A tryptophan on a loop is the most distinctive residue of this site on a Rieske domain-containing protein from a Pelagibacterales bacterium. Nearby lie a proline, a second tryptophan and two aspartates, all facing a helical minibinder of 79 residues.

Target sequence: MIKKKIGTINELDKNNQFSRWVNDHDILIYKHDNKIEAISNICPHFGGPIGYHEIKIVDNKPVFTCLWHNLQFCIKSGECTTHNNLKLRKYNVEVEDEAIFVYIN

Starting binder: SEEEEEEEEVFELLKKLMREKGYSDEEVKEAFELYLELKRAPPDVFKNMSKKEIAKMMPELFRIYQHPKYRKRFRKFLQ

The predicted pose of the binder on its target:
Amino acid sequence: MIKKKIGTINELDKNNQFSRWVNDHDILIYKHDNKIEAISNICPHFGGPIGYHEIKIVDNKPVFTCLWHNLQFCIKSGECTTHNNLKLRKYNVEVEDEAIFVYIN
Amino acid sequence: SEEEEEEEEVFELLKKLMREKGYSDEEVKEAFELYLELKRAPPDVFKNMSKKEIAKMMPELFRIYQHPKYRKRFRKFLQ
């Protein structure tokens, strides 16, 4: 596991989410229910951005919606709501001294 | 043509927004070329977006698609 700084709490507080490349991963950091979490920003379908739009509630589930084809992914599990073979990777997050870190590989 | 007018307007909006964020003129040109590539790719991801919405989106798309790994995956979709 490689620990990488991806951003700061201040960046998150301004927009509730942001995305950034860390090595070969574009990672979406977001705040939901007072928790900071991380998920892949790269749709497994055709590589569209996951975090351009804010989280939406669909059938009582918080989802991100891919910009390209509107595929929706559960933020907790990363699973696509309509395509059971498509899943976004979740990343472990730590907060230390206002810095946000993700664990990759 | 209407398409050419749209593209010119998007370029001017994009140039303004990206310069405000500190992007170089070359980066503005590259982002505009990316916009044209995306516009040609089925499905047209800009189909229901205004020119202003497109111009606001392109800096983020440029950031993502400049990465060599991501660009290769996306280019496969274009073919």

Every structure and binding effect here was computed, and none was measured. Each variant was built on, and compared with, the best design up to that point, called the template.

## Variant 1: positions 63 and 67

Predicted affinity following R63->M + H67->E turned out far lower. Binder R63, in helix 4, had hydrogen-bonded to target S19 and formed a salt bridge with D26, while the binder's loop residue H67 lay against target W21 and D24. The variant could not be placed reliably. Removing a positive charge and adding a negative one beside two aspartates was a plausible cause.

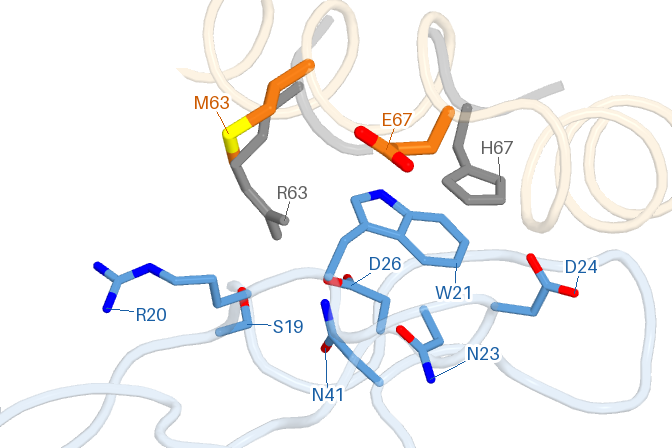
R63->M + H67->E laid onto the earlier pose near target S19, W21, D24 and D26, with old side chains gray, new ones orange and target residues blue. Dashes in these pictures mark polar contacts in a single prediction; the text goes by what most predictions agree on, which may be fewer bonds.

## Variant 2: position 45

In the template, V45->I seemed unfavorable to predicted binding. The binder's valine, in helix 3, had rested against target W68, the loop tryptophan. Isoleucine added just one carbon, yet the binding mode became uncertain, and the contacts did not explain why.

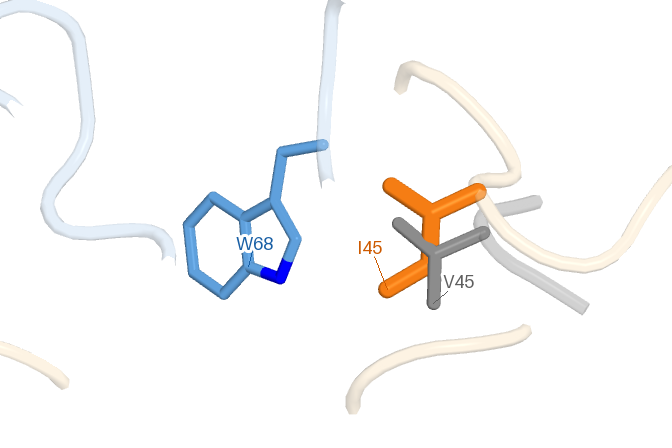
V45->I beside target W68.

## Variant 3: position 69

The K69->L variant was expected to bind less avidly than the template. Binder K69, in helix 5, had leaned on target D24. No dependable pose emerged with leucine, which probably made a poorer neighbor for a carboxylate than the positively charged lysine.

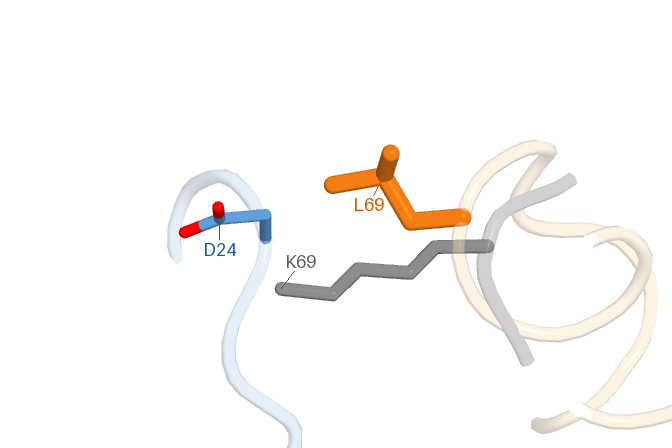
K69->L beside target D24.

## Variant 4: positions 38, 57, 70 and 77

With L38->V + M57->F + Y70->Q + F77->D included, the binder was predicted to underperform the template. Binder L38 had touched target W68, M57 had met Y52 and L67, Y70 had covered W21, I42 and G47, and F77 had met F46. Trading two aromatic rings for polar groups may have cost hydrophobic contact, but the pose was unresolved and no single edit could be blamed.

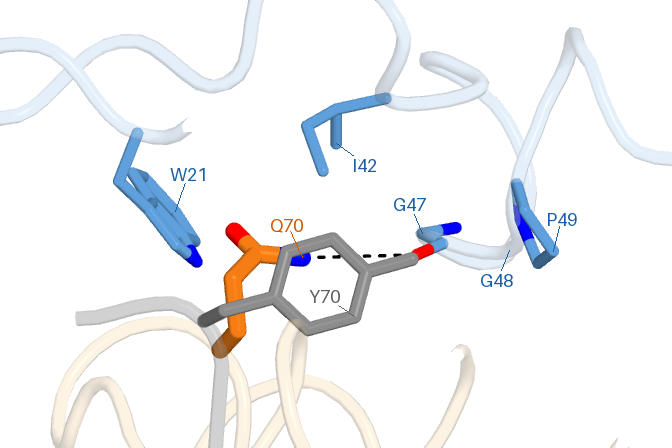
Y70->Q near target W21, I42 and G47.

## Variant 5: position 65

Next to the template, the Y65->R variant bound far worse in the model. Binder Y65, in helix 4, had both pressed against target W68 and hydrogen-bonded to it. The new complex was too uncertain to inspect, though a flexible, charged arginine was presumably a poor substitute for that ring.

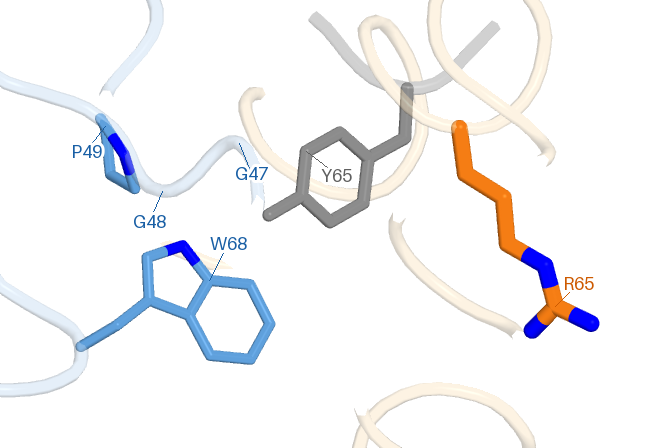
Y65->R near target G47, P49 and W68.

## Variant 6: position 63

Computed affinity following R63->E came out far lower, with no trustworthy pose. This time the binder's arginine was changed alone. Glutamate could not keep the salt bridge to target D26 and would likely repel that aspartate, which also fitted the earlier result with methionine here.

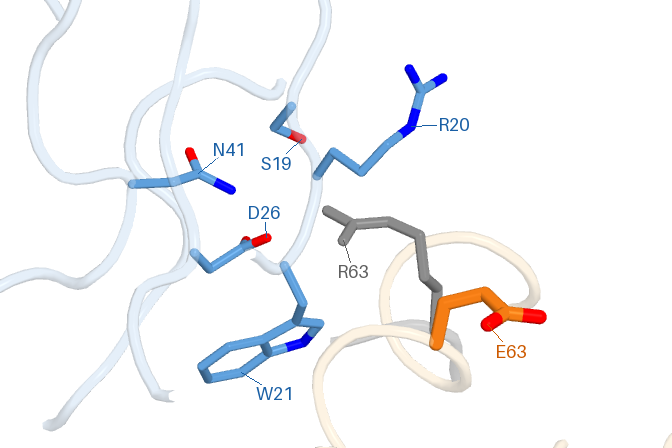
R63->E laid onto the earlier pose near target S19, W21 and D26.

## Variant 7: positions 44 and 73

The pair D44->E + R73->K appeared favorable to predicted binding. Both edits preserved charge, in helices 3 and 5 respectively, and neither position held a consistent target contact before or after. Binder R63 newly nestled against target S19, but the contacts offered little further explanation. Both edits entered the template.

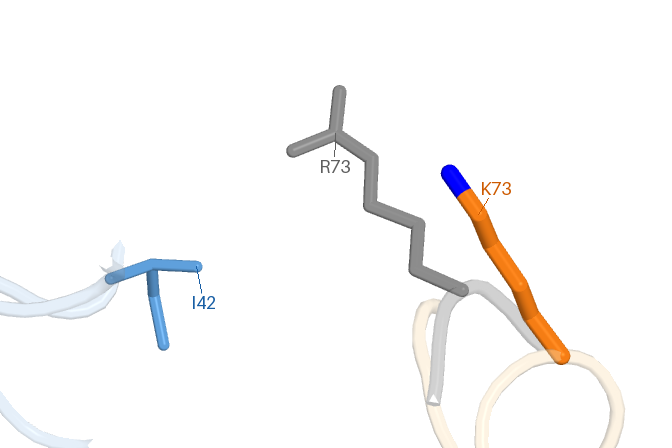
R73->K near target I42.

## Variant 8: positions 61 and 70

The L61->Y + Y70->L variant was expected to bind far less avidly than the template. Binder L61, in helix 4, had fitted against target P49 and W68, and Y70, in helix 5, against W21 and I42. The model could not settle on an arrangement. Tyrosine may have crowded the first spot, or leucine underfilled the second.

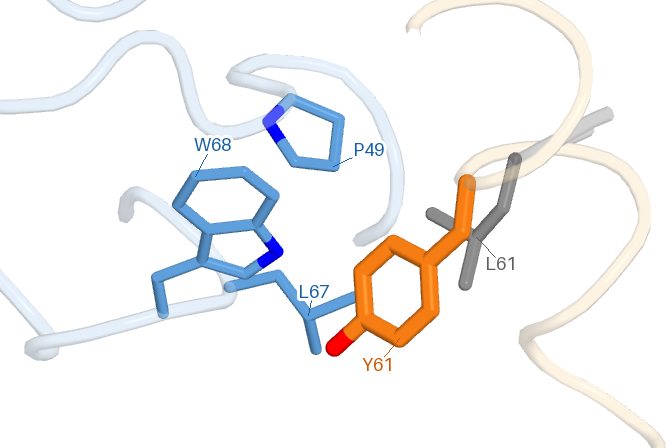
L61->Y near target P49, L67 and W68.

## Variant 9: positions 45, 57, 65 and 77

Carrying V45->W + M57->Q + Y65->H + F77->E, the binder was predicted to fall far short of the template. Binder V45 and Y65 had flanked target W68, M57 had touched Y52 and L67, and F77 had touched F46. One much bulkier side chain and three more polar ones probably disrupted this largely hydrophobic face, although no reliable structure showed how.

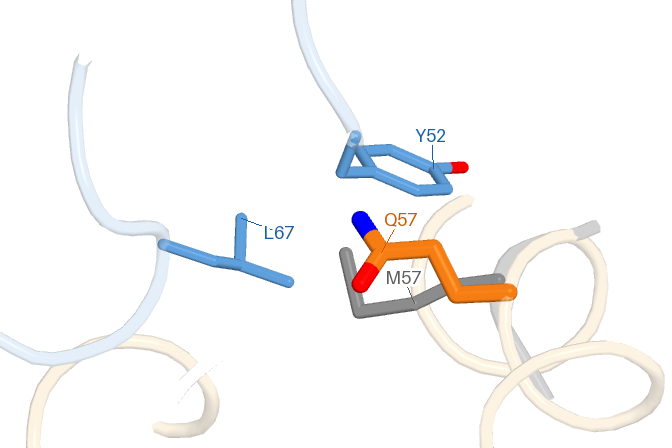
M57->Q laid onto the earlier pose near target Y52 and L67.

## Variant 10: positions 67, 69, 70 and 77

Against the template, H67->G + K69->A + Y70->L + F77->L gave far worse modelled binding. Binder H67 and K69 had hydrogen-bonded to the target backbone at N23 and D24, H67 and Y70 had shared target W21, and F77 had met F46. Every replacement was smaller, and the placement became doubtful, perhaps because too much of this edge was stripped away.

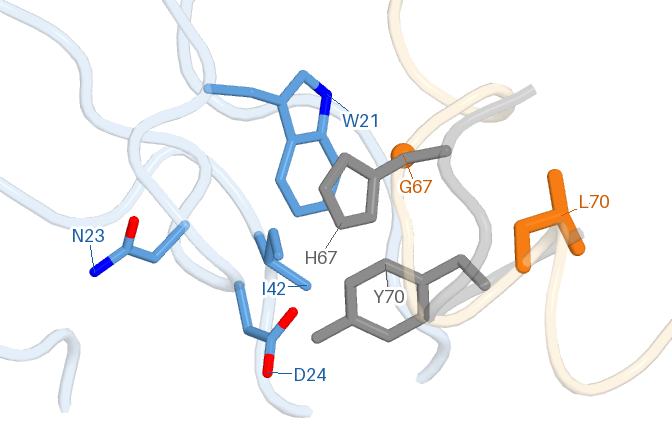
Y70->L and H67->G near target W21, N23, D24 and I42.

## Variant 11: position 45

Predicted affinity following V45->I, now on the template carrying E44 and K73, was about unchanged. The binder's isoleucine sat against target W68 just as valine had. Given the earlier loss, the effect of this edit seemed to depend on the surrounding sequence or on uncertainty in the modelling. The template kept valine.

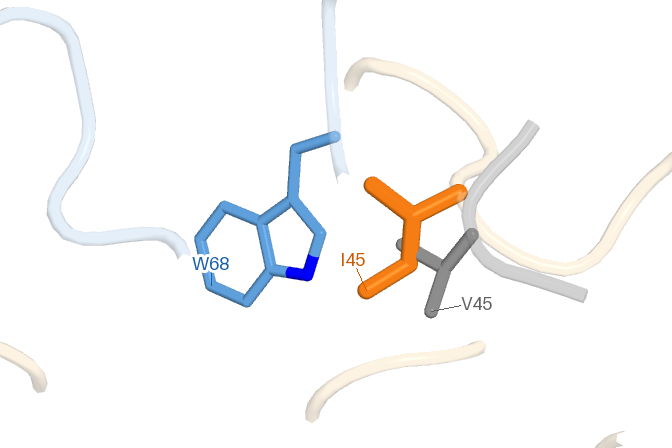
V45->I beside target W68.

## Variant 12: position 42

Placed in the template, P42->H looked favorable to predicted binding. This binder loop position had no lasting target contact as either residue. Elsewhere, binder Y70 gained a hydrogen bond to the backbone of target D24 and K73 reached G47, while R63 and I64 eased away from target S19 and P49. Replacing the rigid proline may have let the binder reseat itself. H42 was carried forward.

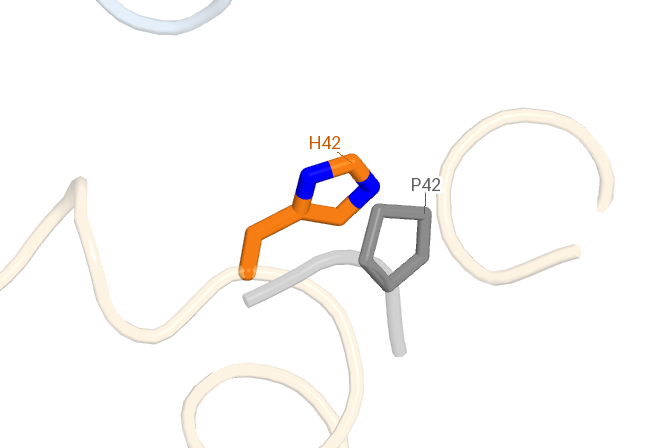
P42->H, with no target residue close enough to be drawn.

## Variant 13: position 65

The Y65->S variant was expected to bind less avidly than the template. The binder's tyrosine had lain against target W68 and hydrogen-bonded to the backbone of G47, whereas serine held on to neither. Some nonpolar contacts appeared elsewhere, but binder E60 and R63 lost their hydrogen bonds to target S19, and the salt bridge to D26 broke. Together with the arginine result, this suggested that the ring helped position helix 4.

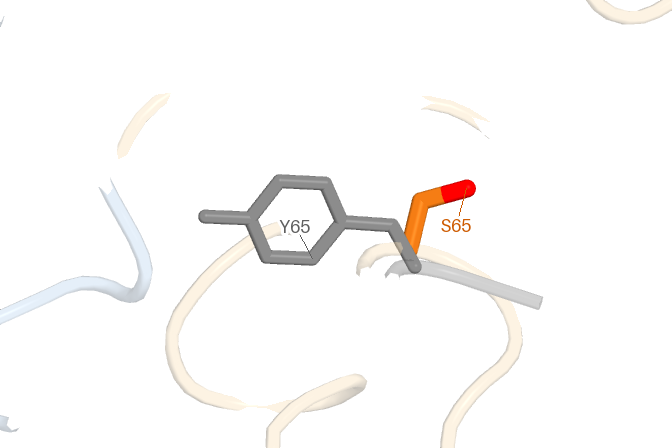
Y65->S, with the old binder laid onto the new pose and no target residue close enough to be drawn.

## Variant 14: position 64

With I64->M included, the binder was predicted to outbind the template by a wide margin. The isoleucine, in helix 4, had only grazed target W21, D26, N41, I42 and P49. Methionine settled onto P49, probably because its longer, unbranched chain could reach further.

Binder E60 gained a hydrogen bond to target N41, and H67 one to the backbone of N23. Binder R63 swapped its hydrogen bond to target S19 for close packing, and Y65 gave up its bond to G47 and its packing with W68. M64 joined the template.

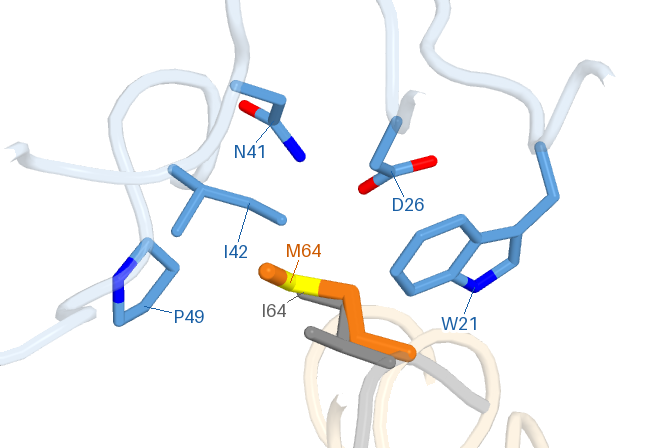
I64->M among target W21, D26, N41, I42 and P49.

## Variant 15: positions 45, 59, 74 and 77

Next to the template, V45->I + P59->A + F74->L + F77->L bound better in the model. Binder L77 touched both target F46 and W68, where phenylalanine had met only W68. Binder I45 kept target W68 but let go of L67, and L74 only skimmed the tryptophan that F74 had leaned on.

Position 59 stayed off the interface, though alanine generally suits a helix better than proline, and binder M64 now reached target W21. The credit could not be divided, and all four edits were kept.

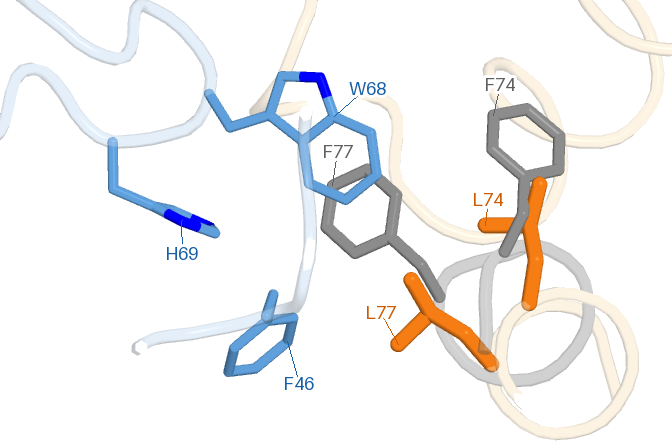
F77->L and F74->L near target F46, W68 and H69.

## Variant 16: position 57

Computed affinity following M57->I turned out lower. The binder's methionine, in helix 4, had spanned target P49, Y52 and W68. Isoleucine met Y52 and L67 instead, and binder E60 lost its hydrogen bond to target S19. The shorter, branched side chain apparently could not bridge P49 and W68.

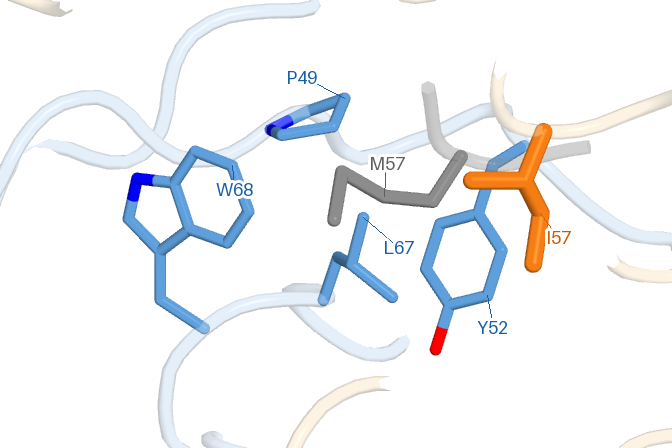
M57->I among target P49, Y52, L67 and W68.

## Variant 17: positions 57, 61, 69 and 74

In the template, M57->N + L61->M + K69->E + L74->F appeared strongly unfavorable to predicted binding. Binder N57 hydrogen-bonded to target W68 but lost P49 and Y52, while M61 preserved leucine's contacts and F74 found no stable partner. Binder E69 forfeited the salt bridge to target D24, and M64 slipped off W21 and I42. The charge reversal was a reasonable suspect, though it was not tested alone.

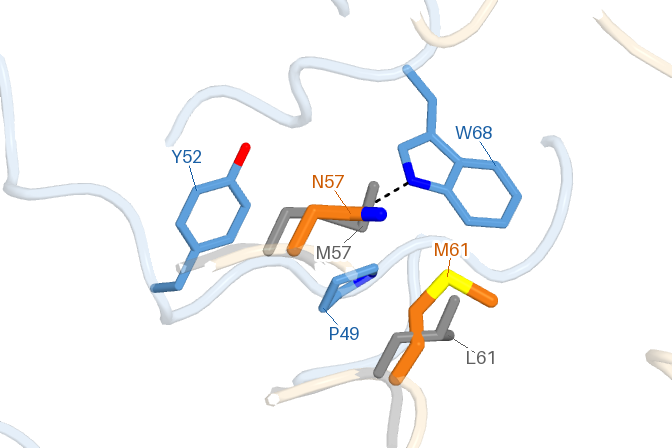
M57->N and L61->M near target P49, Y52 and W68.

## Variant 18: positions 44 and 63

The E44->P + R63->K variant was expected to bind far less avidly than the template. Binder E44 had by now been hydrogen-bonding to target H69, whereas proline merely brushed W68. Binder K63 kept the positive charge yet lost both target S19 and D26, and M64 left W21. Arginine's longer reach may have mattered, but the proline could also have disturbed helix 3.

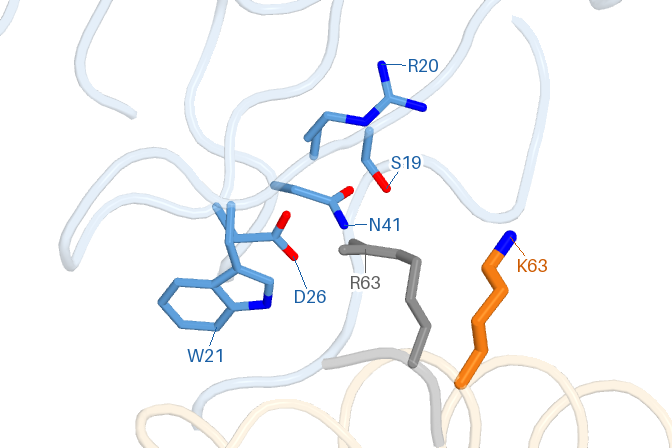
R63->K near target S19, W21 and D26.

## Variant 19: position 57

With M57->D included, the binder was predicted to track the template closely. Aspartate gave up target Y52 but stayed against P49 and hydrogen-bonded to W68. Binder R63 regained its hydrogen bond to target S19, while M64 lost W21. Unlike isoleucine or asparagine, aspartate engaged both P49 and W68, which may explain why it was tolerated. The template kept methionine.

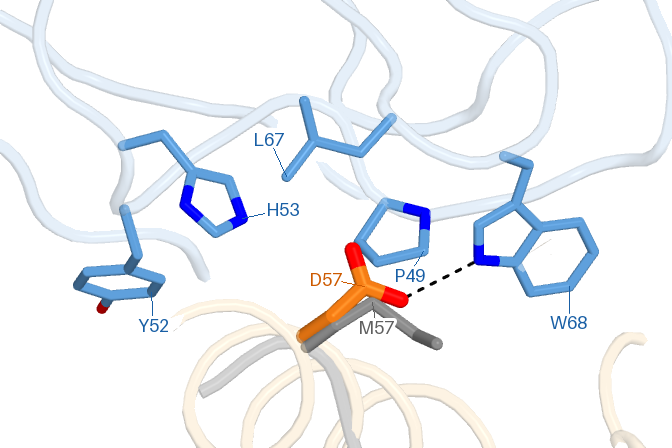
M57->D among target P49, Y52, L67 and W68.

## What the target wants

The best design was variant 15, which had a confidently modelled interface and far better predicted binding than the start. It carried P42->H + D44->E + V45->I + P59->A + I64->M + R73->K + F74->L + F77->L.

Final binder: SEEEEEEEEVFELLKKLMREKGYSDEEVKEAFELYLELKRAHPEIFKNMSKKEIAKMMAELFRMYQHPKYRKKLRKLLQ

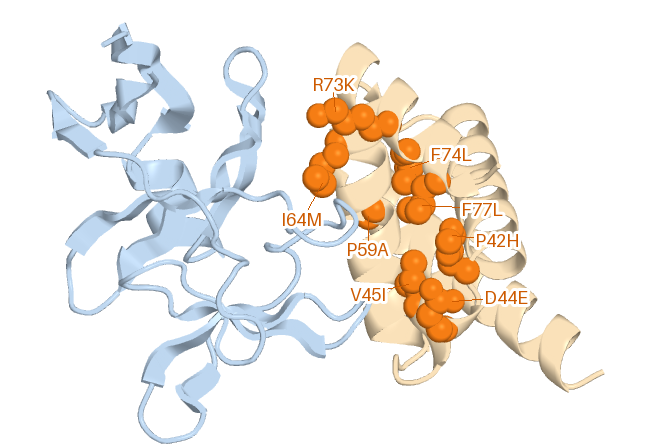
The final complex, with the target pale blue, the binder pale orange and side chains that differ from the start as orange spheres.

The predictions favored a mostly hydrophobic collar around target W68, supplied by binder L38, I45, M49, M57, L61 and L77. Position 57 did best with a side chain that engaged both target P49 and W68, whether methionine or aspartate. The clearest single gain came from flexible methionine at binder position 64, which ended up against target W21, I42 and P49. Binder H67 and Y70 also covered target W21, though neither was edited alone.

At the polar edge, the predictions favored binder R63 opposite target D26 and K69 opposite D24, alongside hydrogen bonds from binder E60 to target S19 and N41 and from E44 to H69. They argued against acidic or nonpolar replacements at 63 and 69, isoleucine at 57, and arginine or serine at 65, although binder Y65 was no longer a main contact by the end. Conservative edits and proline replacements away from direct contact also featured in the predicted gains.